# Designing a minibinder against 3-oxoacyl-[acyl-carrier protein] reductase

A phenylalanine projects from a helix beside an open β-strand edge on this target, a bacterial 3-oxoacyl-[acyl-carrier protein] reductase. All structures and binding outcomes here come from computation, not experiment.

Target sequence: MTDDSSNRGQANYSAAKAGLQGFTKTLAIELGPFGINVNAVAPGFIVTEMTRQTAQRIGMDFEENQKRAAERVPLRRVGQPEDVANVIAFLVSDDASYVSGQVIYVNGGSR

Starting binder, 72 residues: RHEELLERARRRTEAFRRLRERETGPPDIPMAPVFRVREGGRLRLALFPALDMPEEAFREVRDLAERAARAV

Computed backbone of the complex, before any changes:
Amino acid sequence: MTDDSSNRGQANYSAAKAGLQGFTKTLAIELGPFGINVNAVAPGFIVTEMTRQTAQRIGMDFEENQKRAAERVPLRRVGQPEDVANVIAFLVSDDASYVSGQVIYVNGGSR
Amino acid sequence: RHEELLERARRRTEAFRRLRERETGPPDIPMAPVFRVREGGRLRLALFPALDMPEEAFREVRDLAERAARAV
């Protein structure tokens, strides 16, 4: 967790997000004339098998921690790897042929 | 042709990672891999930055995304 340095971590995270937007747009502009779409995804809070294993290893109540995290997310659930993977699959599909230069936040509406 | 463009994108991604390390000093965010669309089809790149994500979690999501992309 990064809770004890969350203010500094939030500033670094915000800077990385802004840089990602600029980089993604620039690359999309450069590669667009060659018929190449460029987009990025920025995941929010995602629960993985590693997250469950860590909670078990340190004796934490995984269900209670997940419930607390879900309360902070506007959609009132934590994300799963499939939530992110499905957006990536869309972005590389023909259905996204006019979508380029975008950063898609897959975060349940979180900040 | 696409190979040259992919290599250029890889170099630009690495340059961005180096610039970010120098400017912000975060040691633990690797640059996102560039996802290729299936050979013979349209080339679409989806950058997946590993922001605040442990490497194993990143790999799990990436592996699932690659399987999903192949299913389309």

That phenylalanine is the target's F23. The binder's first helix lies against it, its second strand pairs with target N37 to V41, and its second helix covers target P81 to I88. Each step applies mutations to the incumbent, the best design so far.

## Step 1: L47I + L64E

Against the incumbent, L47I + L64E is predicted to leave binding about unchanged. On the pairing strand, I47 keeps the backbone hydrogen bonds to target N39 and V41 but loses leucine's contacts with F23, V38 and A40. On the second helix, E64 puts a negative charge near target E82. A new hydrogen bond from binder E60 to the target's E49 backbone may compensate. Neither mutation is kept.

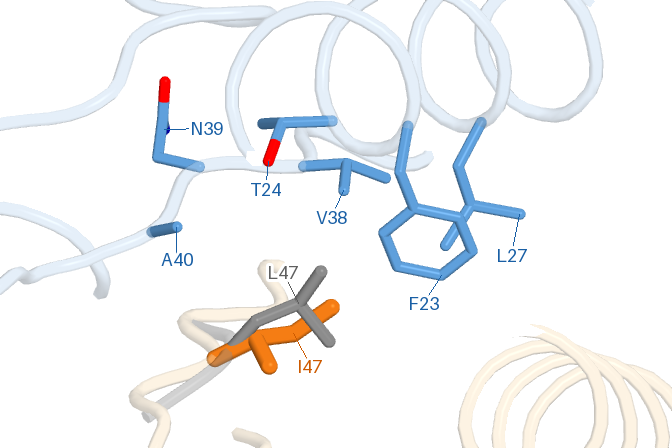
L47I near target F23, V38 and A40, with the old side chain gray, the new one orange and target residues blue. In every panel, a dashed line is a polar contact in that particular model; some don't hold up in repeat predictions, and the text doesn't count them.

## Step 2: R20A + R44E + L47Y

The R20A + R44E + L47Y variant performs on par with the incumbent in the model. All three positions disengage, removing R20's contact with target A16, R44's salt bridge to target D94 and the strand pairing at 47. Binder R36 and R38 instead reach target S93 and G35, suggesting a different seating. The incumbent stays.

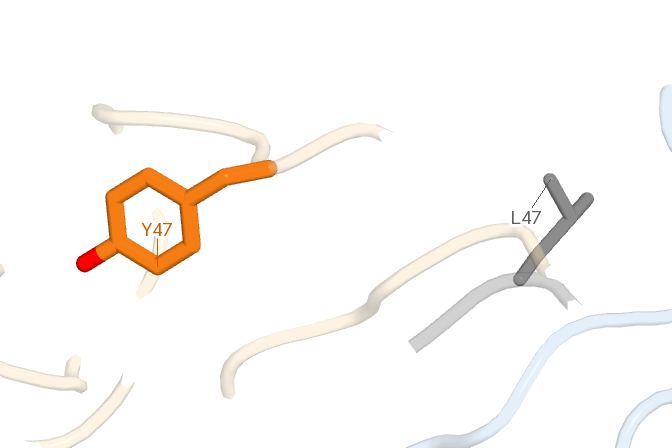
L47Y, with the old binder laid onto the new pose and no target residue close enough to draw.

## Step 3: R20G + L47I

With R20G + L47I, the binder is expected to bind about as tightly. Glycine in the first helix gives up target A16, and this time I47 has no lasting contact. These losses do not explain the tie, and the pair is dropped.

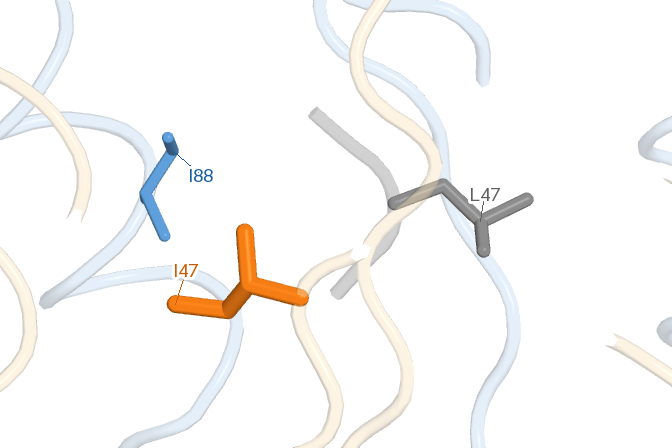
L47I near target I88, with the old binder laid onto the new pose.

## Step 4: L47S + P49Q

Predicted affinity for L47S + P49Q is essentially unaltered. Both strand positions turn polar and leave the hydrophobic patch around target L20 and F23. Again, lost contacts bring no apparent cost, and the starting design remains.

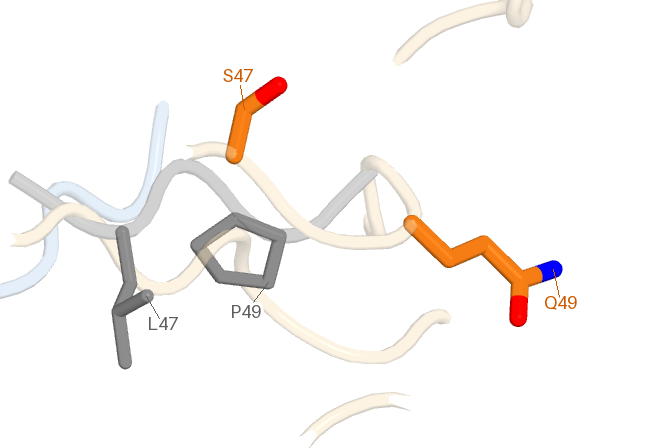
L47S + P49Q, with the old binder laid onto the new pose and no target residue in range.

## Step 5: R44F + A46P

R44F + A46P is predicted to leave the binder no better or worse. Phenylalanine cannot replace arginine's salt bridge to target D94, proline suits strands poorly, and neither holds a contact. Binder R38 gains a backbone bond to target G35, while binder E60 approaches the like-charged target E82. Neither mutation carries forward.

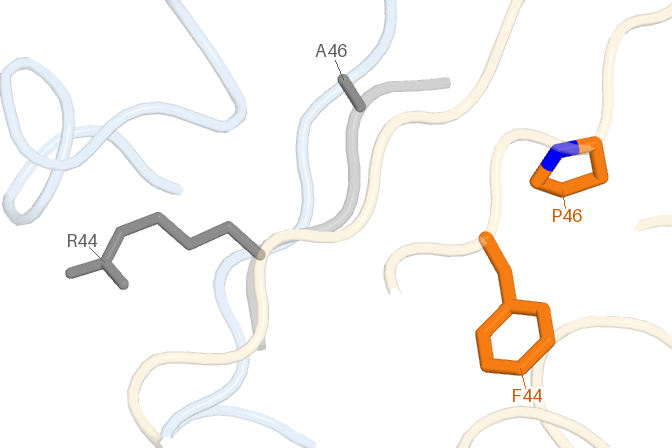
R44F + A46P, with the old binder laid onto the new pose and no target residue nearby.

## Step 6: M53Y

The M53Y variant is computed to perform level with the incumbent. Methionine in the loop after the pairing strand rests on target P43, whereas tyrosine only grazes target I46. That contact seems to matter little in this design, and methionine stays.

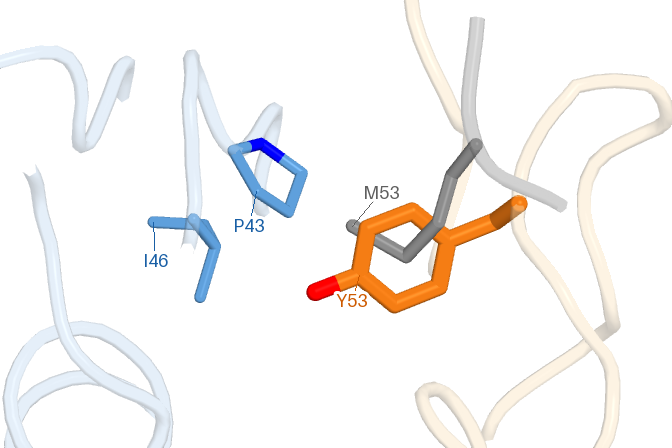
M53Y beside target P43 and I46.

## Step 7: R44E + P54G

With R44E + P54G, binding is expected to be about as tight as before. The charge reversal removes the salt bridge to target D94, and glycine in the loop lets go of target M50. Binder R36 picks up target S93, which hardly explains the tie. Both mutations are set aside.

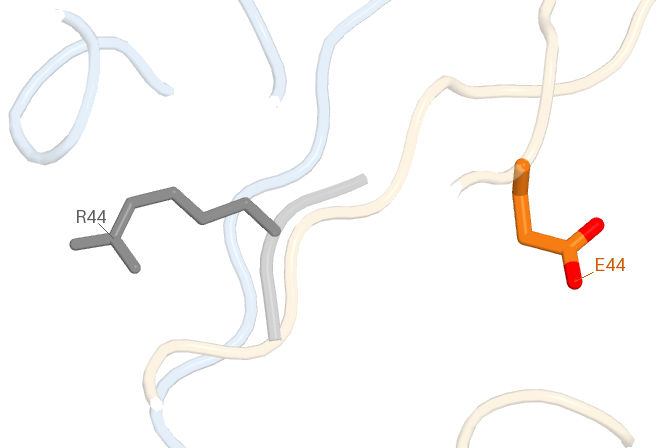
R44E, with the old binder laid onto the new pose and no target residue within drawing distance.

## Step 8: L47I + P49M

Predicted affinity for L47I + P49M is improved. I47 retains its strand pairing and its contacts with target F23 and A40. M49 still meets target L20 and adds a backbone hydrogen bond to V41. Proline lacks an amide hydrogen, so replacing it plausibly extends the pairing, though neither mutation is tested alone. Binder A50 also reaches target P43, and binder E60 engages target T48 and E49. This variant becomes the incumbent.

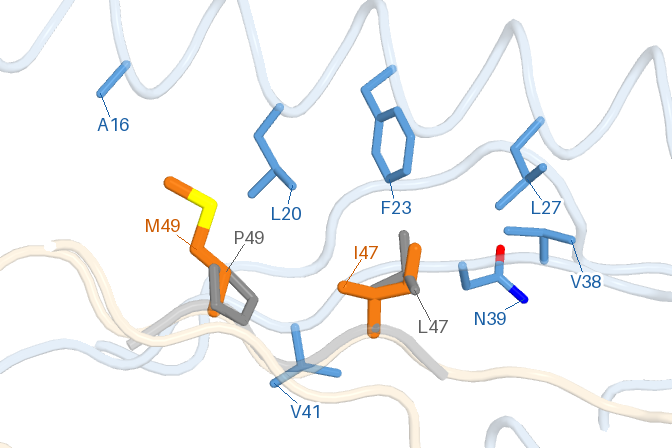
L47I + P49M among target L20, F23, N39 and V41.

## Step 9: M49V

Against the new incumbent, M49V is predicted to leave binding much the same. Valine preserves the contact with target L20 and the backbone bond to V41, although binder A50 slips off target P43. Methionine's length appears unnecessary, but M49 stays.

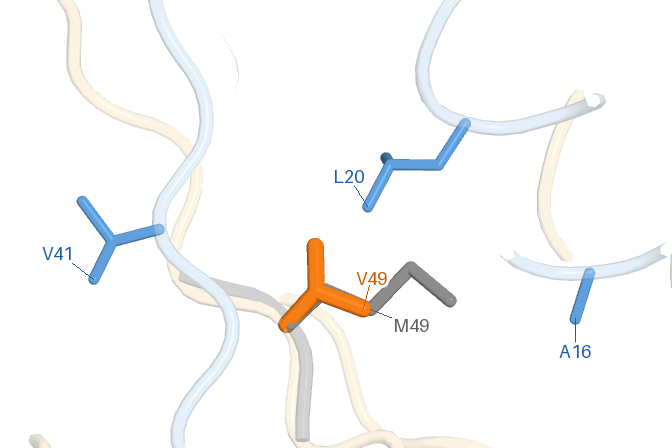
M49V near target A16, L20 and V41.

## Step 10: A50L

The A50L variant performs worse than the incumbent in the model. Alanine, just past the strand, fits against target P43, which leucine merely brushes. Binder I47 loses target F23 and A40, and binder L43 loses its backbone bond to target N37. The extra bulk probably disturbs the strand's seating, and alanine is retained.

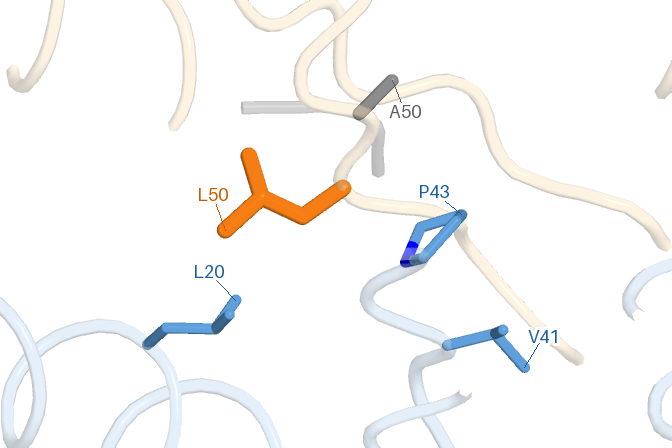
A50L beside target L20, V41 and P43.

## Step 11: A65V

With A65V, the binder is expected to bind less tightly. Valine touches target A85 and I88 as alanine does, but binder A50, A57 and E60 lose links to target P43, T48 and E49, respectively. A branched side chain may prop the second helix away from the surface. A65 stays.

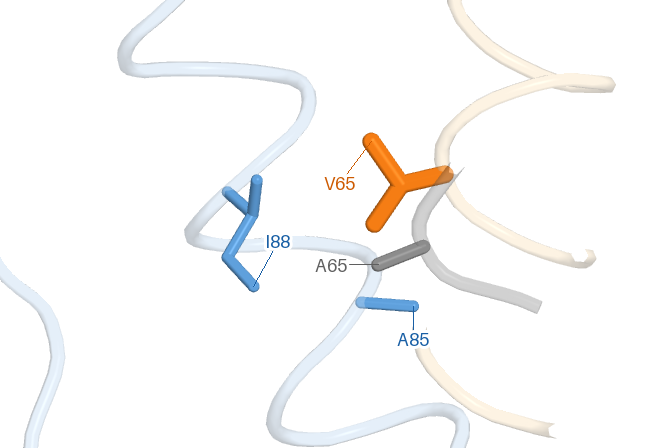
A65V against target A85 and I88.

## Step 12: F48L + L51E + A57S

Predicted affinity for F48L + L51E + A57S is improved. On the strand, the smaller L48 keeps target P43 and I88 but releases V84, while binder A46 settles against target I88. In the loop, E51 gives up leucine's contacts with target Y13 and K17. On the second helix, serine's hydroxyl adds a hydrogen bond to target T48. Closer fit and polar pairing may both help, but their shares are unknown. All three carry forward.

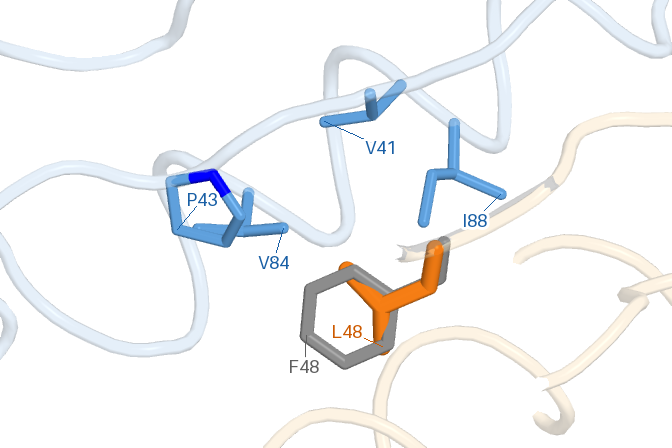
F48L among target V41, P43, V84 and I88.

## Step 13: E60W

E60W is predicted to leave the binder far poorer than the incumbent. Glutamate on the second helix lies against target T48 and E49 and hydrogen-bonds to the E49 backbone. With tryptophan, the model finds no reliable placement for the binder. Bulk and the loss of the carboxylate are both plausible causes, and E60 is retained.

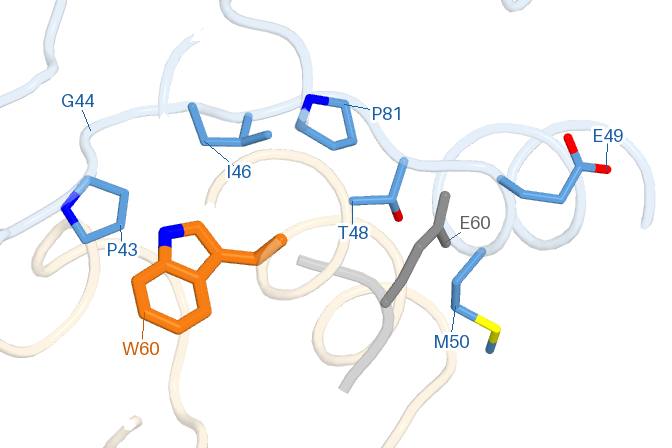
E60W near target T48, E49 and M50, with the variant laid onto the earlier design's pose.

## Step 14: M49A + L64E

The M49A + L64E variant is computed to perform worse than the incumbent. A49 keeps target L20 and the backbone bond to V41, but E64 leaves target P81, E82 and A85, and the binder moves. Repulsion from target E82 could contribute, yet L64E is tolerated in step 1, so the blame cannot be assigned. Both are discarded.

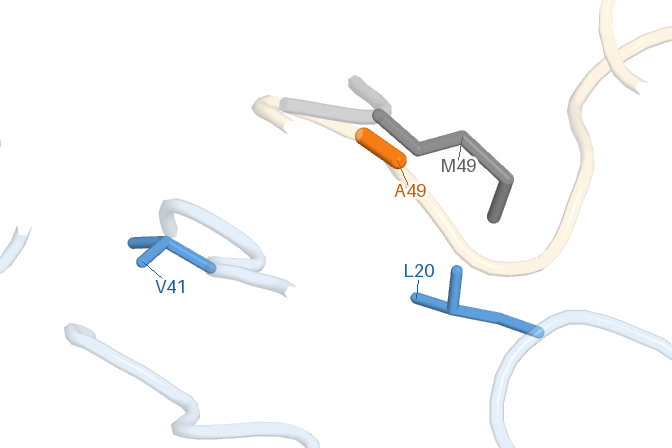
M49A near target L20 and V41.

## Step 15: E56D

With E56D, the binder is expected to bind about as tightly. The shorter acid, early in the second helix, still touches target M50, so this contact seems insensitive to the trim. E56 stays.

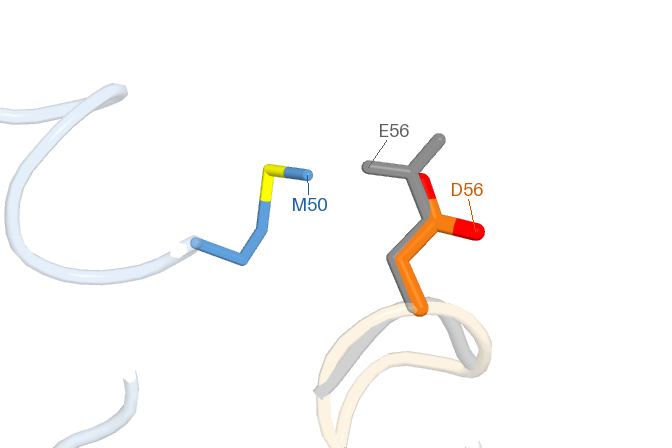
E56D beside target M50.

## Step 16: P26R

Predicted affinity for P26R is greatly improved. Neither proline nor arginine at this loop position makes lasting contact with the target. The visible gain is elsewhere, as binder R12 now lies against target F23. A freer loop might let the first helix settle, but the contacts do not explain so large an effect. P26R joins the incumbent.

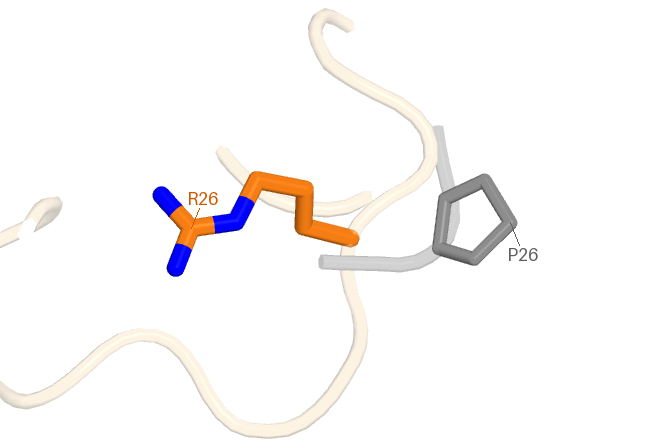
P26R, with no target residue close enough to draw.

## Step 17: R20L + D52G

R20L + D52G is predicted to leave binding about where it is. Leucine firms up the first helix's marginal contact with target A16, while loop position 52 stays out of the interface. Binder M49 and E51 gain target A16 and Y13, but binder A46 loses target L91. These changes may cancel, and the pair is not kept.

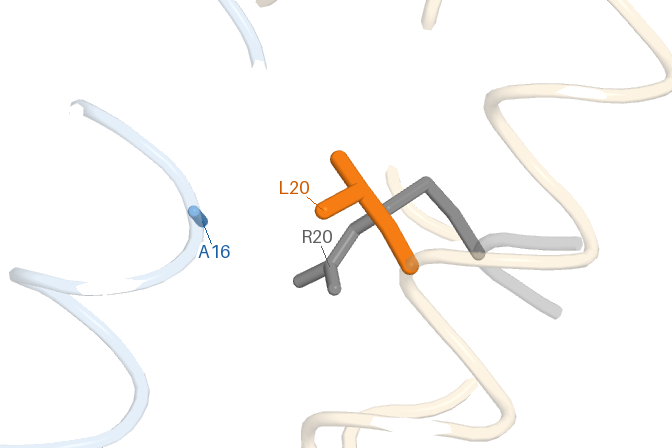
R20L beside target A16.

## Step 18: D52G + L64A

The D52G + L64A variant matches the incumbent in the model. G52 again makes no contact. Alanine only skims target P81 and A85, which leucine covers along with E82, and binder M31 gains target F23. Leucine's bulk appears dispensable here, but the incumbent stands.

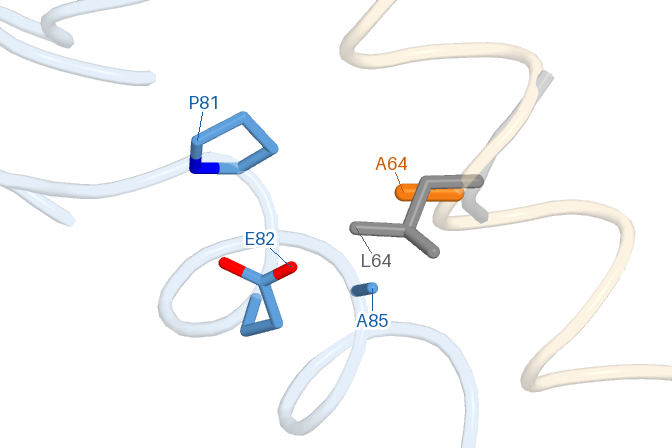
L64A near target P81, E82 and A85.

## Step 19: M53Y

With M53Y, the binder is now expected to bind far less tightly. Tyrosine keeps methionine's contacts with target P43 and I46 and adds a hydrogen bond to the G44 backbone, but binder R12 loses target F23. The same mutation is neutral in step 6, so this interface may have less room to adjust to a rigid ring. M53 stays.

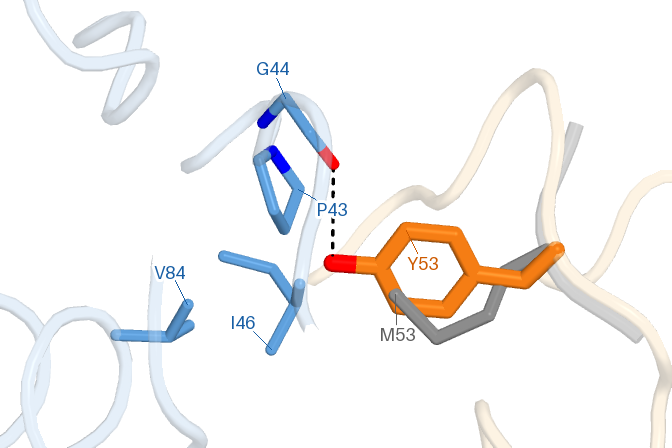
M53Y among target P43, G44, I46 and V84.

## The final design

The best design comes from step 16 and carries P26R + L47I + F48L + P49M + L51E + A57S. It is predicted to bind far better than the start, with a confidently modelled interface.

Final sequence: RHEELLERARRRTEAFRRLRERETGRPDIPMAPVFRVREGGRLRLAILMAEDMPEESFREVRDLAERAARAV

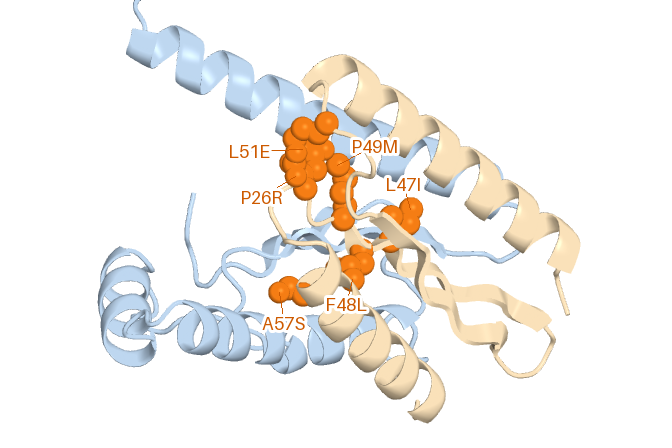
The final complex, with the target pale blue, the binder pale orange and side chains that differ from the start as orange spheres.

## What the target wants

The predictions favor a binder strand, positions 43 to 49, paired with target N37, N39 and V41. They favor hydrophobic side chains at 47 to 49, facing target L20, F23, P43 and I88, with methionine or valine at 49. Binder R12 and F16 cover target F23, and arginines pair with target E30 and D94, though these salt bridges are not tested individually.

At the target's T48 and E49, the favored binder offers polar partners: glutamate at 60 and, less certainly, serine at 57. Alanine suits binder positions 50 and 65, and flexible methionine suits 53. Arginine is strongly favored over proline at 26 despite lying outside the interface, while 20, 52 and 56 appear tolerant.

The predictions argue against added bulk at binder positions 50, 60 and 65, and against tyrosine at 53 in the refined design. An acid at 64, near target E82, shows no predicted benefit.